Substitutions in a nanobody against a phage gp6-like connector protein

An arginine near the end of the target's chain marks this binding site, reaching out from a largely hydrophobic helical face to hydrogen-bond with the nanobody's backbone. The target is a phage gp6-like head-tail connector protein from Carnobacteriaceae. Every structure here is a prediction, and each outcome is calculated from those structures rather than measured.

Target sequence: MNTNDLIAELLPKVKRHLRITWEYQDDEVKDMVEEGMAYFESIAGPCDFEQGLALTLLKDYCRYYWNGSVSFFEENYRHMLLNLQITNAKKRVER

Starting nanobody: QVQLQESGGGLVQAGGSLRLSCAASGNEKELYVLGWYRQAPGKEREFVAAISRSGVSRYADSVKGRFTISRDNAKNTVYLQMNSLKPEDTAVYYCASLISLYWGQGTQVTVSS

Predicted complex (target, then binder):
Amino acid sequence: MNTNDLIAELLPKVKRHLRITWEYQDDEVKDMVEEGMAYFESIAGPCDFEQGLALTLLKDYCRYYWNGSVSFFEENYRHMLLNLQITNAKKRVER
Amino acid sequence: QVQLQESGGGLVQAGGSLRLSCAASGNEKELYVLGWYRQAPGKEREFVAAISRSGVSRYADSVKGRFTISRDNAKNTVYLQMNSLKPEDTAVYYCASLISLYWGQGTQVTVSS
């Protein structure tokens, strides 16, 4: 799945998480989702954003970002971020 | 680039203790999550412990309660305190940077009965 198709798949999930029921900000939400994906890949390597921990963290990151609180995300989620980082590293080792 | 250099391995009797060290240098983002893996002869490399720059740590179930990971962020050095060692802990221990998965050269730990 290419990045644009993935963002289109993620858009309704992120909107639901943020309680966004309107469409006129869809481009802003898509830009935020793309930023979030880049953030997680920079700190944890390749991620599967279609499911599991990476999807959960992406949705919560977007909620923080949308509400102007993203600067608190890493501290509040430091334990879940370490879990993501270990899980991704294990997948690369086990290949 | 990341450079990882382990030290502190050796031979110890069962029930004993060892402290491993790993000096890390390189790209600062790559040093956010440091940890230890180990590989026994004929086995795959397995996760032992990891610690983030913020001090959060996680352990494999097989070592929880016996091993403690810590780090000194000013020196970019990570430590593994290994207590109550068992023959099953015998392995080459590798320091690792987990984000992009860099490895040190390894240090041998041998636990005799």

Numbering is sequential along each chain, not by an antibody scheme. That arginine, target Arg92, bonds to the backbone of Leu98 and Ile99 in the binder's CDR3. CDR2 lies along target Arg78, His79, Leu82 and Ile86, while the framework reaches target Ile86, Lys90 and Val93. Every substitution is in the binder, and each variant is compared with the parent sequence, the leading design at that point.

1. Ser54 to Leu, Ser57 to Thr and Arg58 to Lys, all in CDR2, give much higher predicted affinity. Ser54 only grazes target Arg78, whereas leucine rests against both Arg78 and Glu74, plausibly covering the nonpolar stems of these charged residues. Position 57 stays peripheral. Lys58 keeps target Ile86 but gives up arginine's Leu82 contact and Asn83 hydrogen bond. The binder's unchanged Tyr32 also gains contact with target Ile43 and Glu74, hydrogen-bonding to the latter. Credit cannot be divided, and all three substitutions enter the parent sequence.

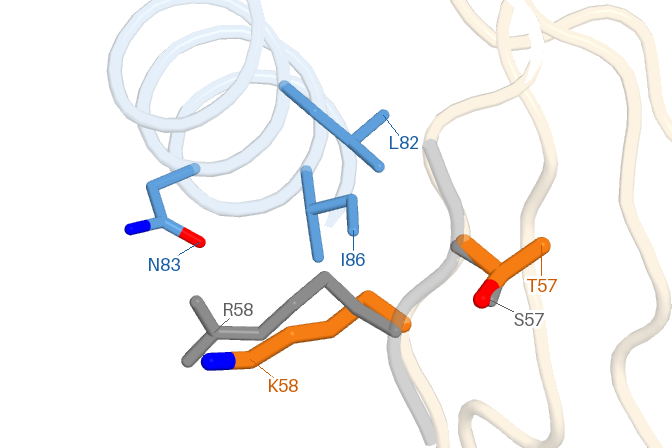
Arg58 to Lys and Ser57 to Thr near target Leu82, Asn83 and Ile86, with old side chains gray, new ones orange and target residues blue. These views use one predicted model apiece and draw its polar contacts as dashes; the text counts only contacts that most of the models share.

2. With Ser52 to Asn in CDR2, plus Ile99 to Thr and Ser100 to Gln in CDR3, the modelled interaction gets much weaker. Asn52 and Gln100 approach more of the target without settling against it. Thr99 retains target Ile43, Ala44 and the Arg92 bond, but its hydroxyl may suit this nonpolar patch poorly.

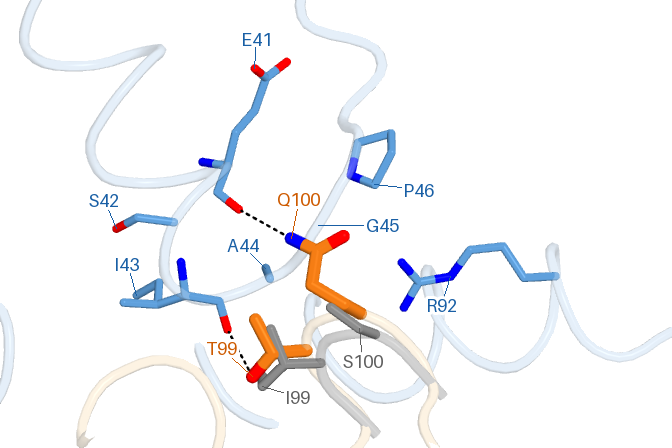
Ile99 to Thr and Ser100 to Gln beside target Ile43, Ala44, Gly45 and Arg92.

3. Val56 to Ile with Ile99 to Leu underperforms by a wide margin in silico. Ile56 meets the same target residues as valine: Arg78, His79 and Leu82. Leu99 keeps target Ile43 and Ala44 but leaves Gln85, and binder Tyr32 no longer leans on target Glu74. Side-chain shape may matter, though such small contact changes hardly explain so large a drop.

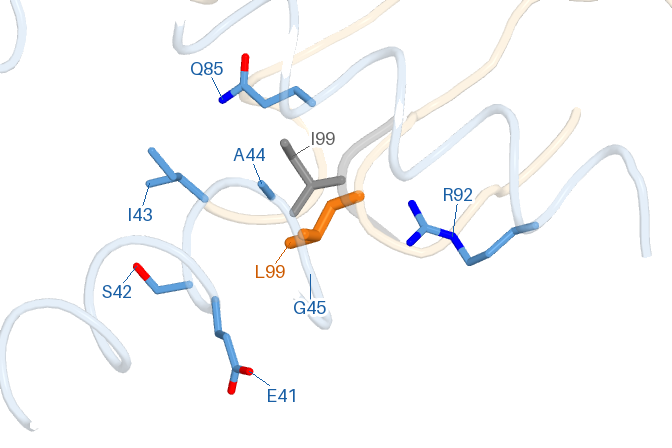
Ile99 to Leu near target Ile43, Ala44, Gln85 and Arg92.

4. For Leu54 to Ser, Lys58 to Arg and Ile99 to Val, the predicted effect is strongly negative. Arg58 recovers its hydrogen bond to target Asn83. Val99 trades target Ala44 and Gln85 for a backbone bond with Gly45. Ser54 abandons target Glu74 and only skims Arg78, so the added hydrogen bonds may be poor compensation for leucine's lost coverage.

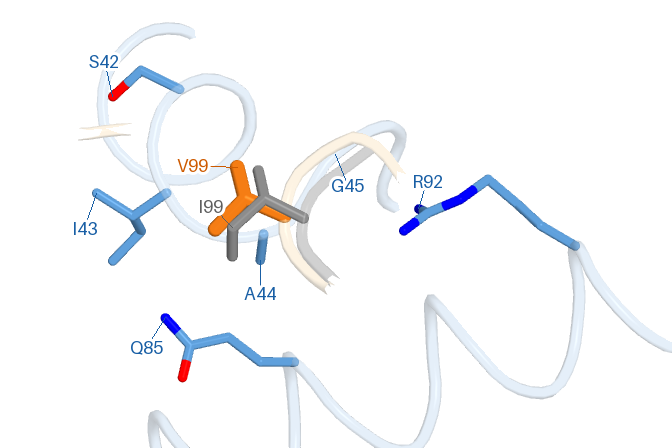
Ile99 to Val near target Ile43, Ala44, Gly45 and Arg92.

5. Thr57 to Phe, Leu98 to Phe and Leu101 to Tyr make predicted affinity much lower. Phe57 remains peripheral, Phe98 still meets target Ile86 and Ala89, and Tyr101 shifts from target Val93 toward Ala89. Both binder positions 98 and 99 lose their backbone bonds to target Arg92, suggesting that the bulkier rings push CDR3 out of place.

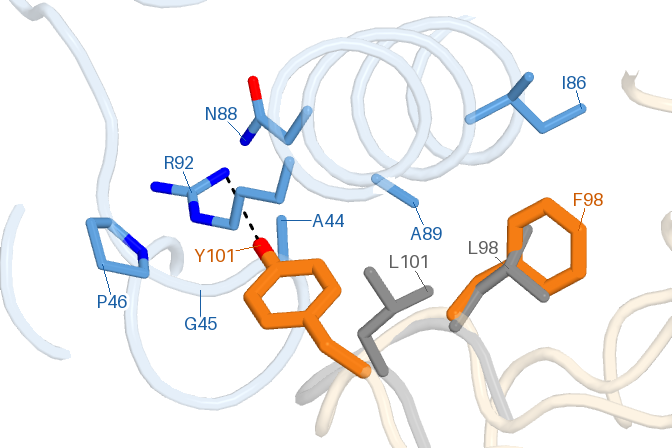
Leu101 to Tyr and Leu98 to Phe beside target Ile86, Ala89 and Arg92.

6. Tyr32 to Arg in CDR1, together with Leu54 to Tyr and Leu98 to Gly, has a large negative predicted effect. No reliable docked arrangement emerges, so only the parent's contacts offer clues. The variant replaces both side chains resting on target Glu74 and removes the one covering target Ile86 and Ala89 from CDR3.

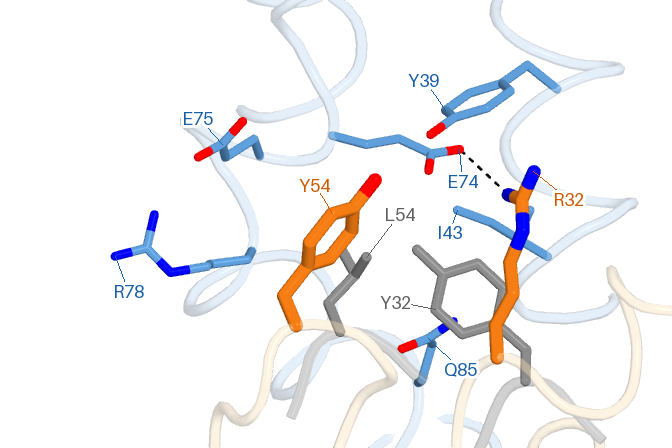
Tyr32 to Arg and Leu54 to Tyr near target Ile43, Glu74 and Arg78.

7. Tyr32 to Ser and Leu101 to Gln greatly underperform in silico, leaving the nanobody's placement uncertain. Serine is probably too short to span target Ile43 and Glu74 as tyrosine does. Glutamine brings a polar amide where leucine lies against target Arg92 and Val93.

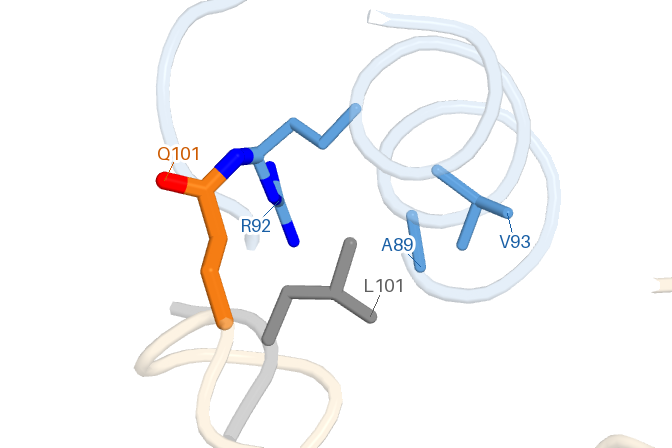
Leu101 to Gln beside target Ala89, Arg92 and Val93.

8. The modelled interaction gets far weaker with Lys58 to Phe and Leu98 to Glu, and no dependable complex forms. Both original side chains touch target Ile86. A carboxylate at position 98 would be costly to bury against target Ile86 and Ala89, although the phenylalanine may also contribute.

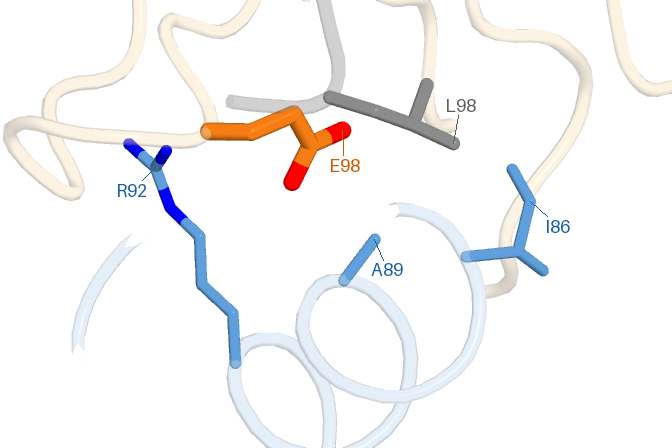
Leu98 to Glu near target Ile86, Ala89 and Arg92.

9. After Ala50 to Glu in CDR2, Leu54 to Tyr and Ile99 to Leu, predicted affinity is far lower. The binding mode is unresolved. Little Ala50 sits directly against target Ile86, so a larger, charged residue is a plausible problem, but the other substitutions also alter established contacts.

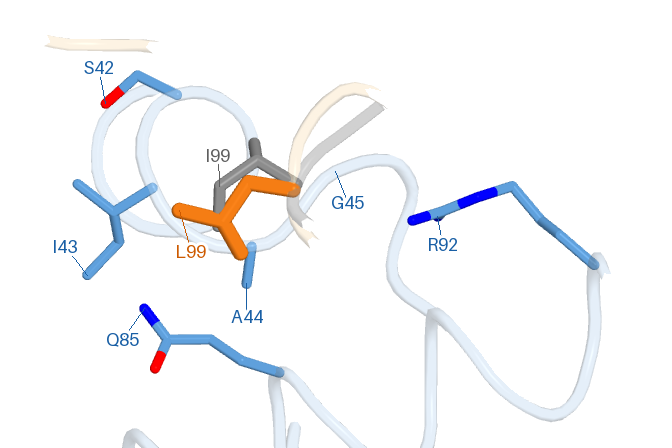
Ile99 to Leu, with the variant overlaid on the parent's pose, near target Ile43, Ala44 and Arg92.

10. Thr57 to Ser with Leu98 to Asp has a strongly negative predicted effect. The nanobody docks differently, and Ser57 has no consistent partner. Asp98 leaves target Ile86, Ala89 and Arg92 for a salt bridge and backbone bond with Arg63, plus hydrogen bonds to Tyr64 and Asn76. These polar contacts apparently cannot replace the original hydrophobic fit.

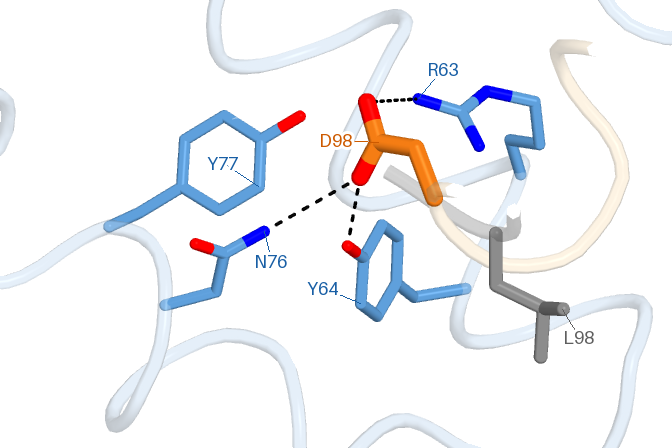
Leu98 to Asp, with the parent overlaid on the new pose, near target Arg63, Tyr64 and Asn76.

11. Lys29 to Glu in CDR1 and Ser52 to Lys leave the modelled interaction much weaker, with no trustworthy docking. The original residues only brush target Ser42 and Leu82, respectively, so lost contacts explain little. A long, positive side chain at position 52 might crowd the helix or repel target Arg78.

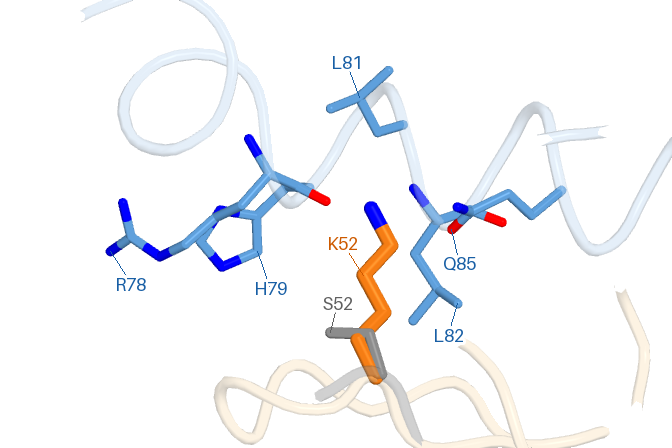
Ser52 to Lys, with the variant overlaid on the parent's pose, near target Arg78, His79 and Leu82.

12. Combining Ser52 to Arg, Leu54 to Tyr and Leu98 to Pro gives much lower predicted affinity. The complex is again poorly defined. The larger CDR2 residues may crowd target Arg78, while proline could distort the backbone that bonds to target Arg92.

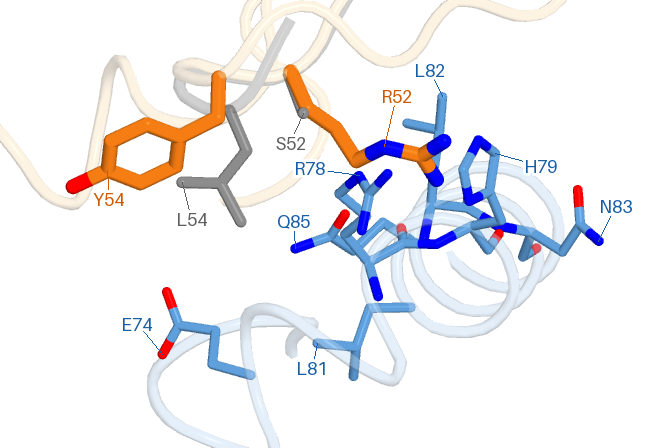
Leu54 to Tyr and Ser52 to Arg, with the variant overlaid on the parent's pose, near target Glu74, Arg78 and Leu82.

13. Thr57 to Met with Ile99 to Leu underperforms in silico, though less severely. Met57 only skims target Leu82. Leu99 keeps the Arg92 bond and exchanges target Gln85 for Ser42, while binder Tyr32 loses its packing against target Ile43 and Glu74. Tyr32 also loosens in variant 3, hinting that leucine at position 99 disturbs it.

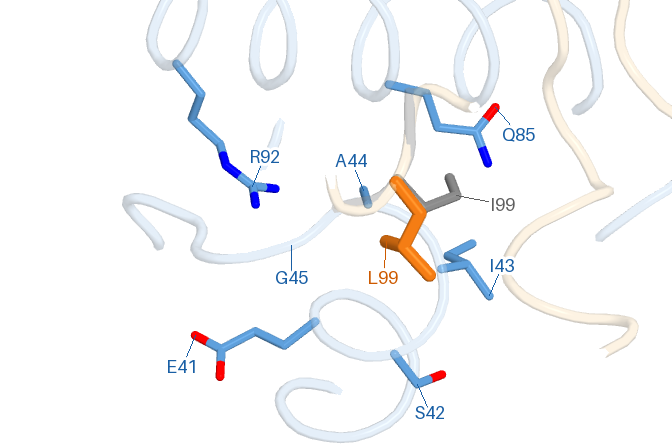
Ile99 to Leu beside target Ser42, Ile43, Ala44 and Arg92.

14. For Val33 to Ile in CDR1, Ser100 to Gly and Leu101 to Tyr, the predicted effect is sharply negative. No credible pose is found. The variant enlarges side chains that already meet target Leu82 and Gln85, and Arg92 and Val93, while glycine may loosen CDR3. Any of these could be responsible.

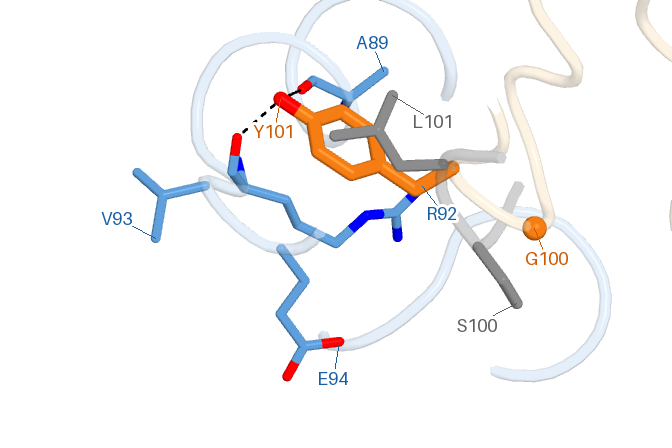
Leu101 to Tyr and Ser100 to Gly near target Ala89, Arg92 and Val93.

15. With Tyr32 to His, Leu54 to Glu and Lys58 to Arg, predicted affinity is far lower. Arg58 regains target Leu82 and the Asn83 bond. However, His32 leaves target Ile43 and Glu74 and merely grazes Gln85, while Glu54 retains only target Arg78. Losing both contacts with Glu74, and bringing a like charge near it, probably outweighs the gain.

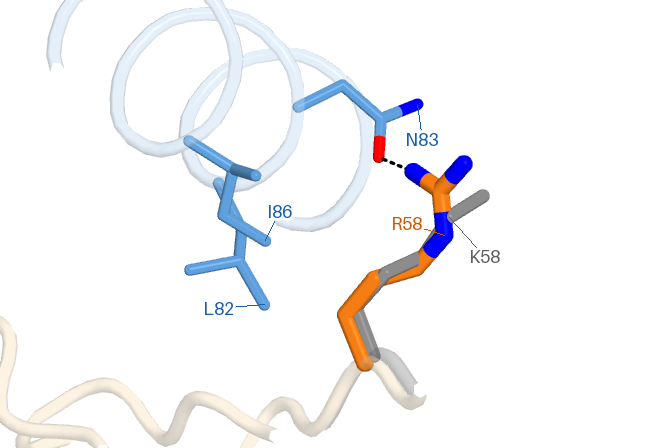
Lys58 to Arg beside target Leu82, Asn83 and Ile86.

16. Thr57 to Trp with Ile99 to Val outperforms the parent sequence in silico, and both are kept. Trp57 only brushes target Leu82, as threonine does. Val99 releases target Gln85 but holds Ile43, Ala44 and the Arg92 bond, retaining isoleucine's branching next to the backbone. The contacts do not explain the gain. Valine also appears in variant 4, which suggests that the loss there owes more to the CDR2 reversions.

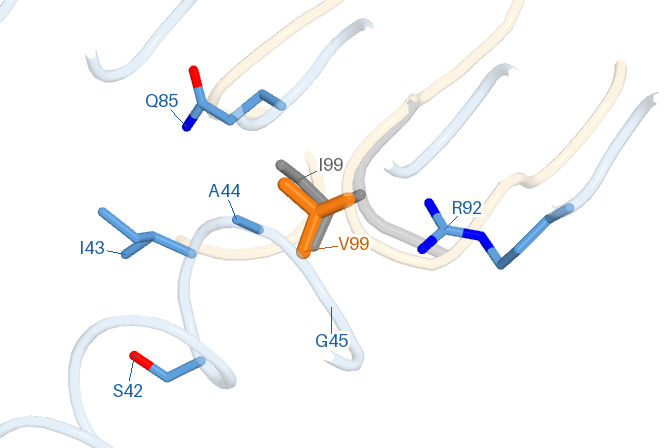
Ile99 to Val near target Ile43, Ala44, Gln85 and Arg92.

Variant 16 is the best design overall, with much higher predicted affinity than the start. It carries Leu54, Trp57, Lys58 and Val99. Its confidently modelled interface also shows binder Arg53 forming a salt bridge with target Glu74, and Lys58 hydrogen-bonding to target Asn83.

Final nanobody: QVQLQESGGGLVQAGGSLRLSCAASGNEKELYVLGWYRQAPGKEREFVAAISRLGVWKYADSVKGRFTISRDNAKNTVYLQMNSLKPEDTAVYYCASLVSLYWGQGTQVTVSS

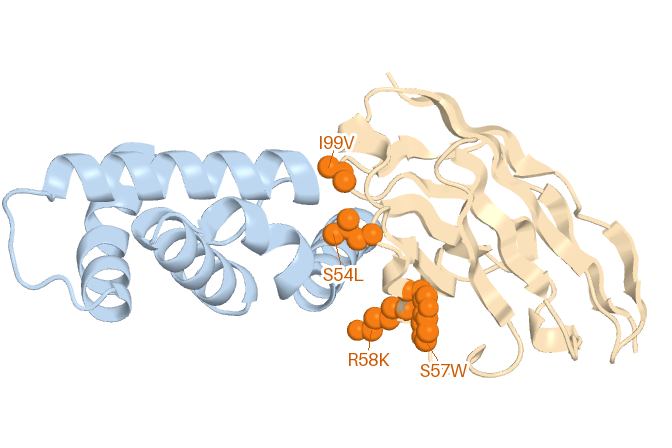
The final complex, with the target pale blue, the binder pale orange and side chains that differ from the start as orange spheres.

For this target, the predictions favor an aliphatic CDR3 whose backbone bonds to target Arg92: Leu98 over target Ile86 and Ala89, a branched valine or isoleucine at 99 against Ile43 and Ala44, and Leu101 beside Val93. Around target Glu74 and Arg78, they favor the binder's hydrogen-bonding Tyr32, nonpolar Leu54 and positive Arg53. Compact Val33, Ala50 and Val56, together with Lys58, line the target helix, and framework Tyr37, Phe47 and Trp103 cover its far end. Peripheral position 57 has room for tryptophan.

The predictions disfavor charge at binder positions 50 and 98, long positive residues at 52, aromatic rings at 98 and 101, leucine at 99, and replacing Tyr32 or Leu54. Because substitutions always come in groups, these preferences remain inferences, but added polar contacts consistently fail to make up for lost hydrophobic packing in the variants that underperform.